# Reshaping an antibody interface on a glycosyl transferase family 3 domain protein

A phenylalanine on a helix, with leucines nearby, marked the binding site on the glycosyl transferase family 3 N-terminal domain-containing protein from unclassified candidate division NC10. The sequence may represent just one domain.

Target: MEENGIVELTRDEIVEMIERGAKHRLNMSARQLVEAYRSGRLENPGAVADLLAFASLLLESDPLFVPA

Starting antibody Fv: VH: QVQLQESGPGLVKPSETLSLTCTVSGGSGSATFSYWGWIRQPPGKGLEWIGSIDSSGSTNYNPSLKSRVTISVDTSKNQFSLKMNSMTAADTAVYYCARRELDIWKSGGKYFVRIEDYWGQGTLVTVSS VL: QSALTQPPSVSGAPGQRVAISCTGSSAIVDFGLGWHWYQQLPRTAPKLLIYGGSTRPSGVPDRFSGSQSGTSASLVITGLQPEDEADYFCQSLDFNSNAWVFGTGTKVTVL

Computed backbone of the complex, before any changes:
Amino acid sequence: MEENGIVELTRDEIVEMIERGAKHRLNMSARQLVEAYRSGRLENPGAVADLLAFASLLLESDPLFVPA
Amino acid sequence: QVQLQESGPGLVKPSETLSLTCTVSGGSGSATFSYWGWIRQPPGKGLEWIGSIDSSGSTNYNPSLKSRVTISVDTSKNQFSLKMNSMTAADTAVYYCARRELDIWKSGGKYFVRIEDYWGQGTLVTVSS
Amino acid sequence: QSALTQPPSVSGAPGQRVAISCTGSSAIVDFGLGWHWYQQLPRTAPKLLIYGGSTRPSGVPDRFSGSQSGTSASLVITGLQPEDEADYFCQSLDFNSNAWVFGTGTKVTVL
Repeated sequence: MEENGIVELTRDEIVEMIERGAKHRLNMSARQLVEAYRSGRLENPGAVADLLAFASLLLESDPLFVPA
Repeated sequence: QVQLQESGPGLVKPSETLSLTCTVSGGSGSATFSYWGWIRQPPGKGLEWIGSIDSSGSTNYNPSLKSRVTISVDTSKNQFSLKMNSMTAADTAVYYCARRELDIWKSGGKYFVRIEDYWGQGTLVTVSS
Repeated sequence: QSALTQPPSVSGAPGQRVAISCTGSSAIVDFGLGWHWYQQLPRTAPKLLIYGGSTRPSGVPDRFSGSQSGTSASLVITGLQPEDEADYFCQSLDFNSNAWVFGTGTKVTVL
């Protein structure tokens, strides 16, 4: 029926992807990445555009976006 | 259906610049995120990723090739291109363009990804004097 | 040289099962999408066979299956057929460069 199957991910898997990518590419936590992006302080958001696309799926109330 | 076609010279002299173009037709615009990439394969050997440009315009290059590679996109023509400077005999290979599309969505408290992968037929580039 | 190691070749008779391993280092990251596998028939472009570790694109027979754990992945072909004779490559991402990384390739021979 479908031409491609579908991968199902959990919230934790998405966050882990973002954490690992942000840490390795920019030496940031996922929280630091999101905070830098939302405040306009992220110098090259294109370098992590894929991580930001995944982050956009999380609820705005997600712990990743909520200040401590 | 997305189709990719490589075009460019099949013969390049040592030290010259390779210039290839990939024309993309069909399947426009619905993917959440996409990559356009160049991959090469020396005759009888494995696949080597050269670099990519994503739907945000960000480029990424194989570190071993980065100093001599430029990938760019012309969205008005649905084309992306590869330029590689200082060609040597070691660069003789079949060059492929490829597009990976990711559809990403949320439903019922779960998160989903679908990948579609499209490759051109490849073009042999020989570096010879 | 390659960050993803595969056996150079495997073989089996028609109807048998073959397995292909793909082993990375701790620097290789499953970017949440899993490990991917390509089939390359002679003189043709690679074709996506498995993505996300175990997901088959439409049109890929169910005798092909994938799994992954840690820094390793496996492709299994059951009911081996003559048309399965091809080169097989795994693919993932390298954490250090965020580059696509292909495995060294495995030639499957059908006896």

All structures and outcomes were computational predictions, not experimental measurements. Effects on binding were computed from models of the interface. H: and L: denote the antibody's heavy and light chains, each numbered sequentially; unprefixed residues belong to the target.

Initially, CDR-H3 paired its backbone with the target strand at Val7 and Leu9 and covered Phe54 and Leu57. CDR-L2 lay along the N-terminal segment, while CDR-L3 met Arg20, His24 and Arg25. Each step was compared with the baseline, the best design up to that point.

## Step 1: L:G32N/L:T55V

L:Gly32 in CDR-L1 grazed Leu9 and Met17, and L:Thr55 in CDR-L2 rested on Gly5 and Ile6. The changes ranked level with the baseline and were not kept. The similarly shaped valine added Val7, whereas the asparagine found no stable partner. The threonine hydroxyl seemed dispensable.

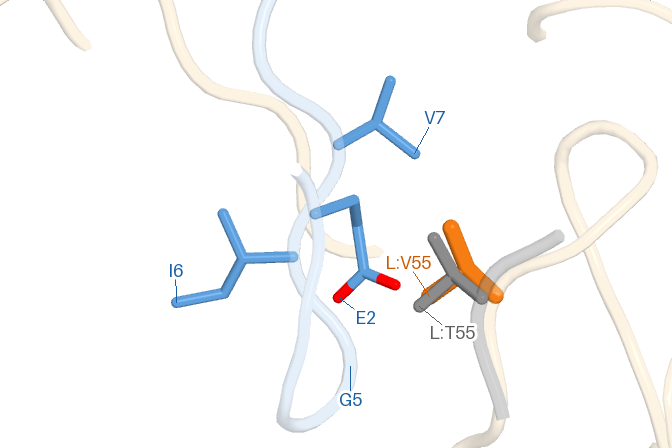
L:T55V beside target Gly5, Ile6 and Val7, with the old side chain gray, the new one orange and the target blue. Each close-up shows one of several predicted models, with close polar atoms joined by dashes; a bond that most other predictions lack is treated as absent in the text.

## Step 2: H:Y111F/L:F31L

H:Tyr111 in CDR-H3 made a backbone hydrogen bond with Leu9 and packed among Leu9, Thr10, Arg11, Ile14, Leu57 and Leu58; L:Phe31 brushed Met17. Predicted binding was essentially unchanged, so the baseline stood. Phenylalanine preserved the tyrosine's contacts, suggesting that the ring mattered more than its hydroxyl. L:Leu31 settled against Met17 and Arg20.

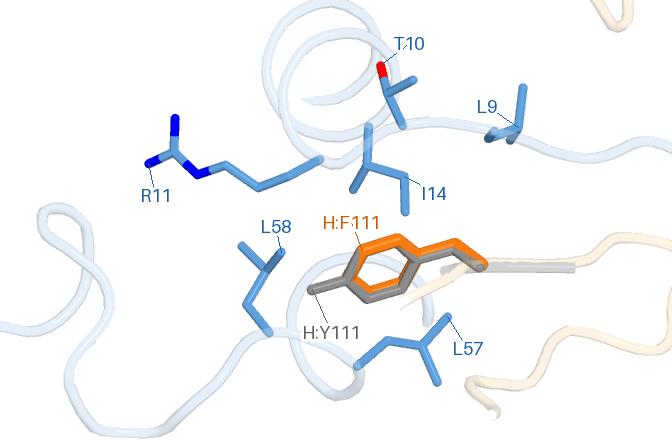
H:Y111F among target Leu9, Ile14, Leu57 and Leu58.

## Step 3: H:K106R/L:D30E

H:Lys106 in CDR-H3 hydrogen-bonded to the Leu57 backbone, while L:Asp30 had no lasting contact. The calculation favored the pair, which became the baseline. Arginine retained the bond and also lay against Leu59, plausibly through its longer reach. L:Glu30 remained unengaged, although neither change was tested alone.

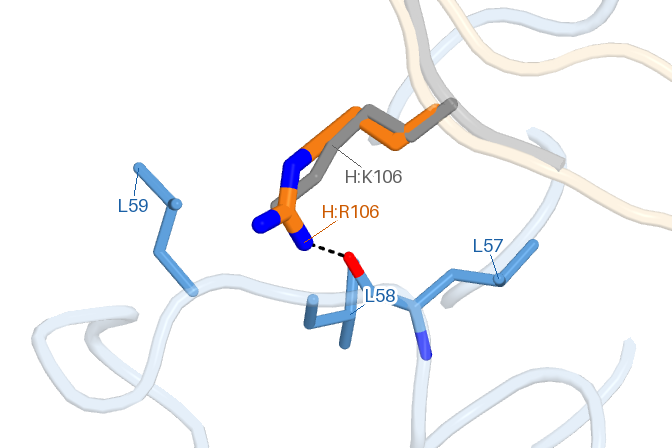
H:K106R near target Leu57, Leu58 and Leu59.

## Step 4: H:R106V/H:R114T/L:T55M/L:N98E

H:Arg106 engaged Leu57 and Leu59, H:Arg114 touched Asn4, L:Thr55 covered Gly5 through Val7, and L:Asn98 in CDR-L3 hydrogen-bonded to Arg25. The variant ranked far worse and was discarded.

Valine could only pack against Leu57, H:Thr114 met Ile6 instead of Asn4, and methionine kept the threonine's partners. Glutamate gained a salt bridge to Arg25 and a hydrogen bond to His24, but these apparently could not offset the losses, which included H:Val113 leaving Phe54.

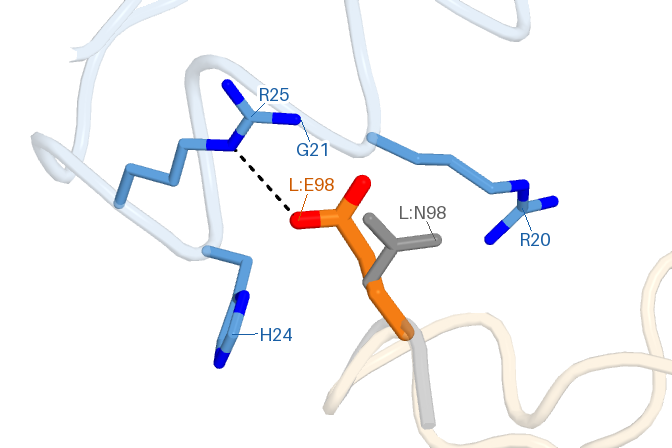
L:N98E near target His24 and Arg25, with the old binder superimposed on the new pose.

## Step 5: H:F33I/H:V113Y

H:Phe33 in CDR-H1 lay on Ala49 and Ala53. H:Val113 in CDR-H3 paired with the Val7 backbone and touched Phe54. Together the changes were predicted to improve binding, and both were carried forward.

Isoleucine shifted to Asp50. Tyrosine kept the backbone pairing and exchanged Phe54 for Val7 and Leu9. Covering these nonpolar strand residues may have outweighed losses elsewhere, including the salt bridge from H:Lys110 to Glu8.

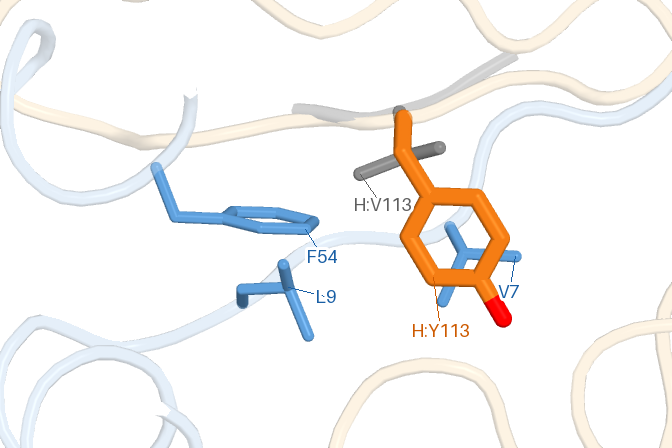
H:V113Y with target Val7, Leu9 and Phe54.

## Step 6: H:S58W/H:I104W/L:R56S/L:N98Q

H:Ser58 in CDR-H2 skimmed Gly46 and Ala47, and H:Ile104 sat on Ala53, Phe54 and Leu57. L:Arg56 bonded through its backbone to Gly5, and L:Asn98 bonded to Arg25. This set came out behind in the prediction and was dropped.

Both tryptophans enlarged their contacts, H:Trp104 adding Asp50 and a hydrogen bond to the Ala53 backbone. Serine kept the Gly5 bond, but glutamine merely touched Arg25. That lost bond or the added bulk could have been responsible.

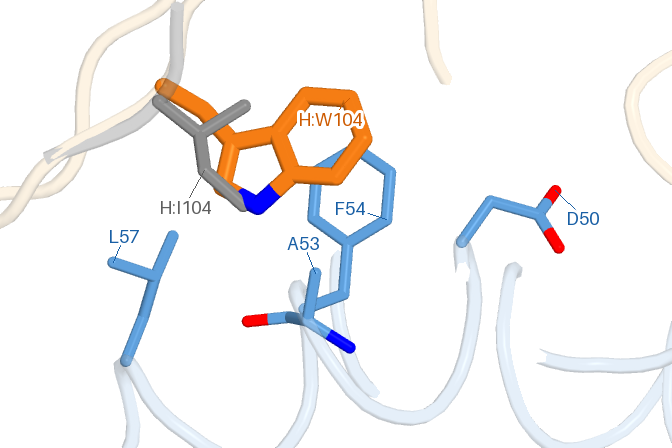
H:I104W against target Asp50, Ala53, Phe54 and Leu57.

## Step 7: H:D54N/L:V29W/L:S58G/L:N96S

H:Asp54 in CDR-H2 and L:Val29 lacked stable contacts, the L:Ser58 backbone bonded to Asn4, and L:Asn96 barely reached His24. The combination ranked better and became the baseline.

Asparagine hydrogen-bonded to the Gly46 backbone; unlike aspartate, it can donate to a carbonyl. L:Gly58 retained Asn4 while neighboring L:Gly59 gained a bond to Glu2, perhaps through greater backbone freedom. L:Ser96 packed against His24 and L:Phe95 gained Arg20, while L:Trp29 stayed unengaged. The individual contributions remained unresolved.

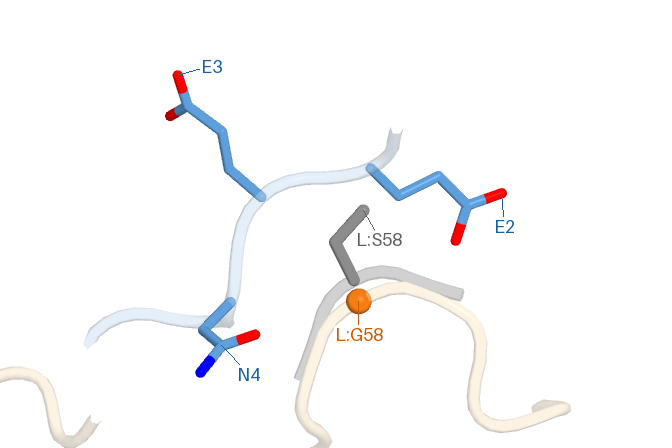
L:S58G beside target Glu2, Glu3 and Asn4.

## Step 8: L:F31Y/L:Y51Q/L:R56T/L:N98Y

L:Phe31 leaned on Glu16 and Arg20, and framework L:Tyr51 on Asn4 and Val7. Both L:Tyr51 and L:Arg56 bonded to Gly5, and L:Asn98 to Arg25. The changes were predicted to diminish binding and were rejected.

L:Tyr31 added hydrogen bonds to Glu16 and Arg20, but L:Tyr98 only packed against Gly21 and Arg25. Glutamine retained just Gly5, which threonine scarcely touched. With other bonds to Glu3 and Asn4 also gone, a loosened N-terminal segment was a possible cause.

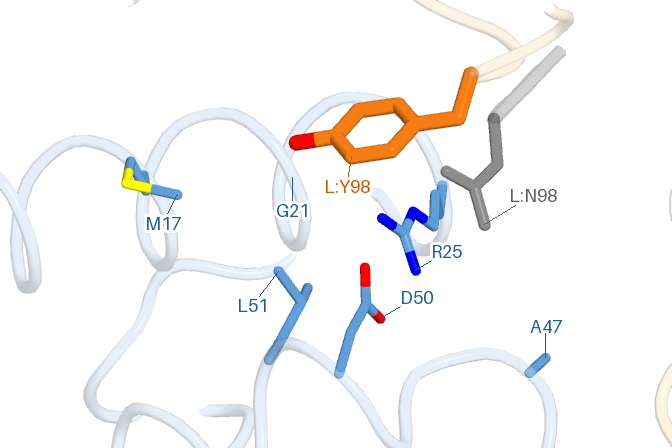
L:N98Y near target Gly21 and Arg25.

## Step 9: H:I115D/L:T55L

The H:Ile115 backbone in CDR-H3 bonded to Asn4, and L:Thr55 touched Gly5 and Val7. The calculation disfavored this pair, leaving the baseline in place. Aspartate made no stable contact, leucine kept only Gly5, and H:Arg114 lost its salt bridge to Glu3. An added negative charge may have suited the acidic N-terminus poorly.

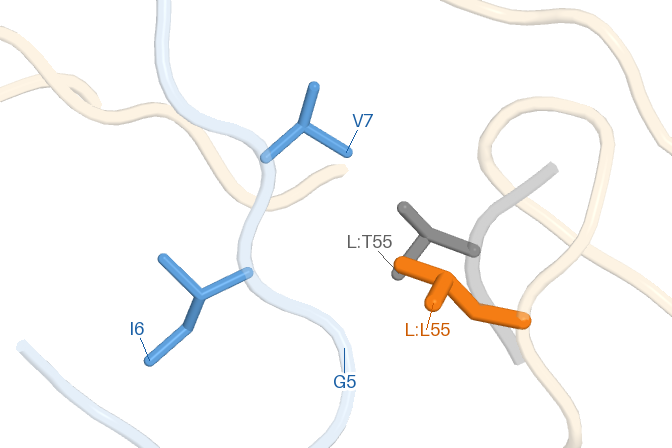
L:T55L alongside target Gly5, Ile6 and Val7.

## Step 10: H:S58N/H:W105A/H:Y111I/L:G58D

H:Ser58 touched Gly46, H:Trp105 covered Ile6, H:Tyr111 spanned Leu9, Arg11, Ile14, Leu57 and Leu58, and L:Gly58 bonded to Asn4. The variant fell far behind in the prediction and was discarded.

Asparagine added Ala47, but alanine abandoned Ile6 and aspartate lost the Asn4 bond. Isoleucine kept the Leu9 backbone pairing yet packed only against Ile14 and Leu57. Removing two aromatic rings probably left nonpolar surface poorly covered.

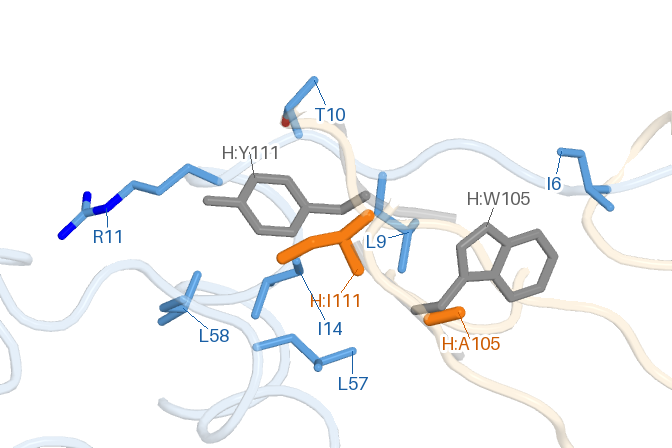
H:Y111I/H:W105A with target Ile6, Leu9, Ile14, Leu57 and Leu58.

## Step 11: H:Y35I/H:L102R

H:Tyr35 in CDR-H1 grazed Asp50, and H:Leu102 in CDR-H3 had no regular partner. The pair ranked worse and was not kept. Arginine formed a salt bridge with Asp50, while isoleucine made no stable contact and distant bonds to Glu3 and Asn4 disappeared. The bridge may not have repaid the cost of stripping water from its charges.

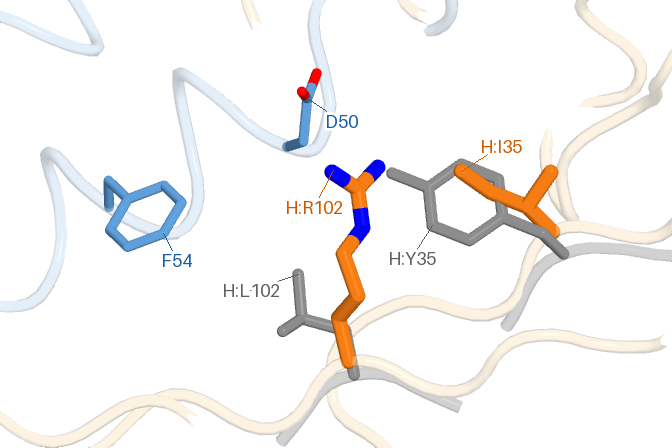
H:L102R/H:Y35I near target Asp50 and Phe54.

## Step 12: H:E116Y/L:G32R/L:L33M/L:F95Y

H:Glu116 hydrogen-bonded to Asn4, L:Gly32 brushed Met17, L:Leu33 touched Phe54, and L:Phe95 lay across Met17, Arg20 and Gly21. The set was predicted to impair binding, so the baseline remained.

H:Tyr116 bonded to Glu3, and arginine engaged Glu13 and the Glu8 backbone. Methionine moved to Leu9 and Met17, and L:Tyr95 to His24. Giving up the original helix packing may have outweighed the polar gains.

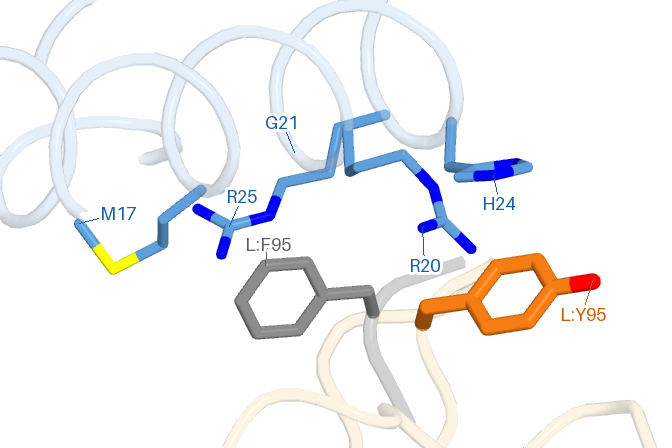
L:F95Y with target Met17, Arg20, Gly21 and His24.

## Step 13: H:L102I/L:F31L/L:Y51H/L:S96I

H:Leu102 was unengaged, L:Phe31 met Glu16 and Arg20, L:Tyr51 met Asn4, Gly5 and Val7, and L:Ser96 touched His24. The ranking hardly moved, and the changes were not adopted.

H:Ile102 stayed unengaged, leucine retained Glu16, histidine kept the Gly5 bond, and L:Ile96 still touched His24. Heavy-chain bonds to Glu3 and Asn4 vanished again, so their loss did not always bring a penalty. New H:Ile33 packing on Ala53 and Phe54 may have compensated.

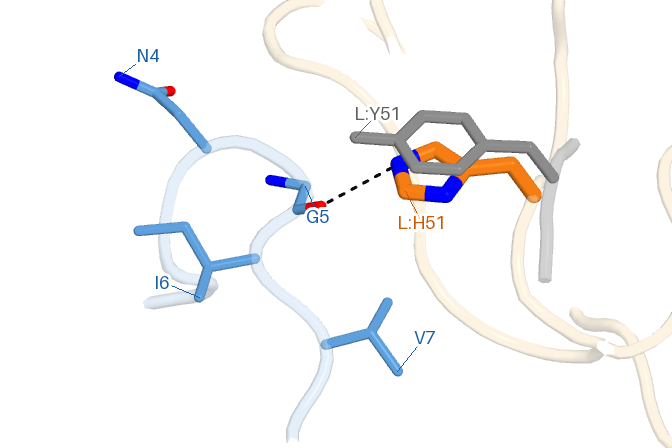
L:Y51H beside target Asn4, Gly5 and Val7.

## Step 14: H:W105Y/H:F112R/H:Y113V/L:L33F

H:Trp105 covered Ile6, H:Phe112 lay on Ile6 and Glu8, H:Tyr113 on Val7 and Leu9, and L:Leu33 on Phe54. The calculation disfavored the variant, which was dropped.

Arginine formed a salt bridge with Glu8, and L:Phe33 added Met17. However, H:Tyr105 only grazed Ile6, and valine returned to Phe54, giving up the packing on Val7 and Leu9. Thinner coverage of the strand was a likely cost.

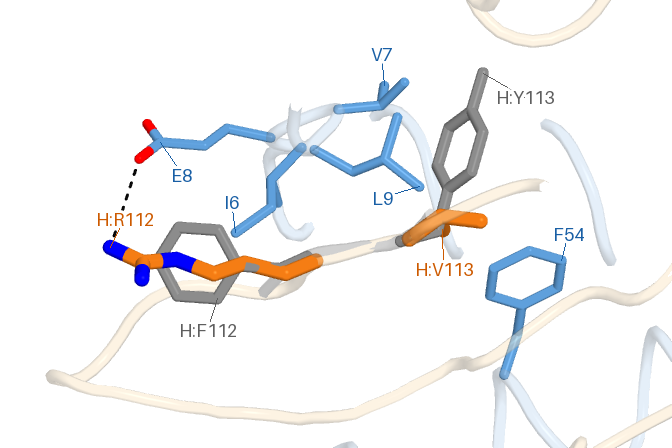
H:Y113V/H:F112R with target Ile6, Val7, Glu8, Leu9 and Phe54.

## Step 15: H:K110Y/H:Y113K

H:Lys110 barely reached Glu8, while H:Tyr113 packed against Val7 and Leu9. The pair was predicted to impair binding severely and was rejected. H:Tyr110 rested on Glu8, and lysine kept the former tyrosine's partners, although heavy-chain bonds to Glu3 and Asn4 were lost. An unpaired charge among nonpolar side chains was a plausible explanation.

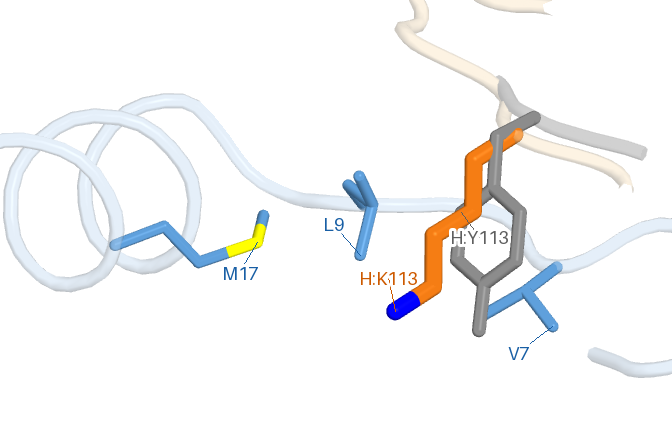
H:Y113K near target Val7, Leu9 and Met17.

## Step 16: H:R106E/L:N98D

H:Arg106 bonded to the Leu57 backbone and touched Leu59; L:Asn98 bonded to Arg25. The prediction was about even, and the baseline stayed. Glutamate only packed against Leu57, while aspartate formed a salt bridge with Arg25. A loss and a gain may have cancelled, or both positions may have been tolerant.

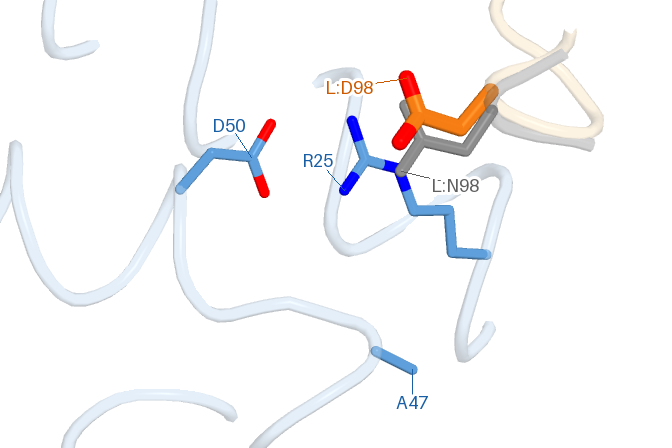
L:N98D near target Arg25, Ala47 and Asp50.

## Step 17: H:N54R/L:F31H/L:L33I/L:S96R

H:Asn54 bonded to Gly46, L:Phe31 touched Glu16 and Arg20, L:Leu33 met Phe54, and L:Ser96 met His24. The variant ranked much worse and was discarded.

Histidine bonded to Glu16, isoleucine added Leu9 and Met17, and L:Arg96 bonded through its backbone to His24. H:Arg54 formed a salt bridge with Asp50 but also approached Arg25, which lost its bond to L:Asn98. Repulsion between the positive charges probably contributed.

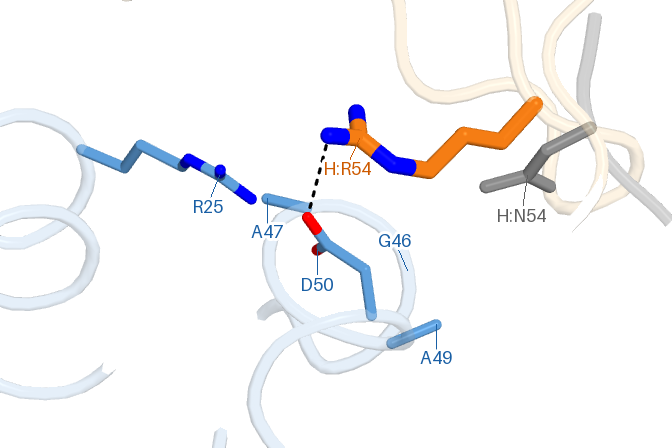
H:N54R with target Arg25, Gly46 and Asp50.

## Step 18: H:F112L/H:I115F

H:Phe112 lay on Ile6 and Glu8, and the H:Ile115 backbone bonded to Asn4. Predicted binding stayed about the same, and neither change was kept. Both replacements preserved those contacts, suggesting that these positions accepted either aliphatic or aromatic hydrophobic side chains.

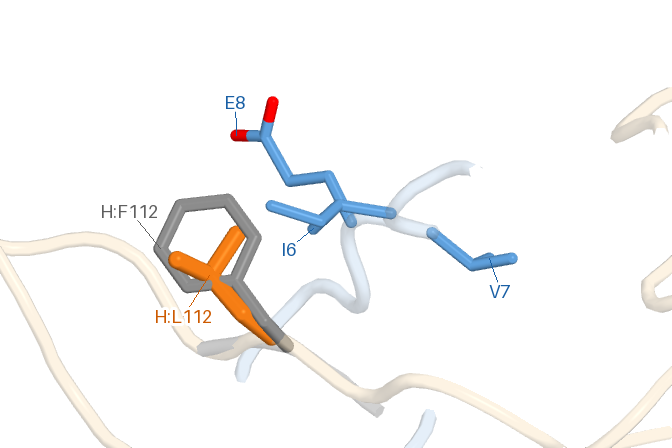
H:F112L against target Ile6, Val7 and Glu8.

## The final design

The baseline from step 7 was the best overall. It carried H:F33I/H:D54N/H:K106R/H:V113Y and L:V29W/L:D30E/L:S58G/L:N96S, ranked far better than the start, and had a confidently predicted interface.

Final sequences: VH: QVQLQESGPGLVKPSETLSLTCTVSGGSGSATISYWGWIRQPPGKGLEWIGSINSSGSTNYNPSLKSRVTISVDTSKNQFSLKMNSMTAADTAVYYCARRELDIWRSGGKYFYRIEDYWGQGTLVTVSS VL: QSALTQPPSVSGAPGQRVAISCTGSSAIWEFGLGWHWYQQLPRTAPKLLIYGGSTRPGGVPDRFSGSQSGTSASLVITGLQPEDEADYFCQSLDFSSNAWVFGTGTKVTVL

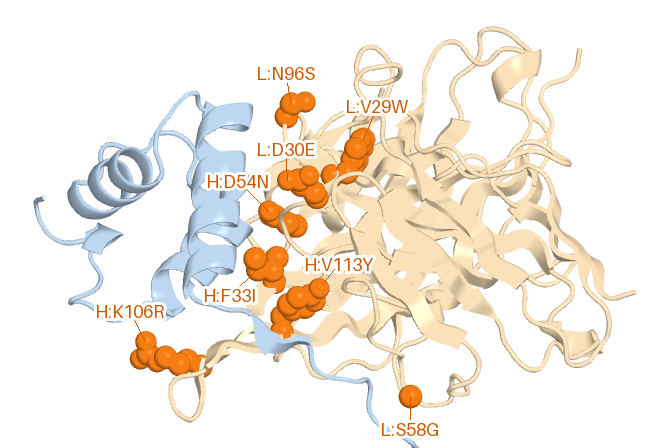
The final complex, with the target pale blue, the binder pale orange and side chains differing from the start as orange spheres.

## What this target wants from a binder

Because changes came in groups, preferences at single positions remained inferences. The predictions favored CDR-H3 backbone pairing with Val7 and Leu9, reinforced by aromatic side chains: H:Trp105 over Ile6, tyrosine or phenylalanine at H:111 against Ile14, Leu57 and Leu58, and H:Tyr113 over Val7 and Leu9. Leucine sufficed at H:112. H:Ile104 and L:Leu33 covered Phe54, and L:Phe95 covered Met17, Arg20 and Gly21.

Around this core, the favored design used hydrogen bonds: H:Asn54 to Gly46, H:Arg106 to Leu57, L:Asn98 to Arg25, and CDR-L2 and CDR-H3 to the N-terminal segment. Aspartate at L:98 was tolerated alongside glutamate at H:106.

The predictions argued against shrinking the central aromatics, placing lysine at H:113, or bringing positive charge near Arg25. Added salt bridges did not rescue variants that also gave up nonpolar packing.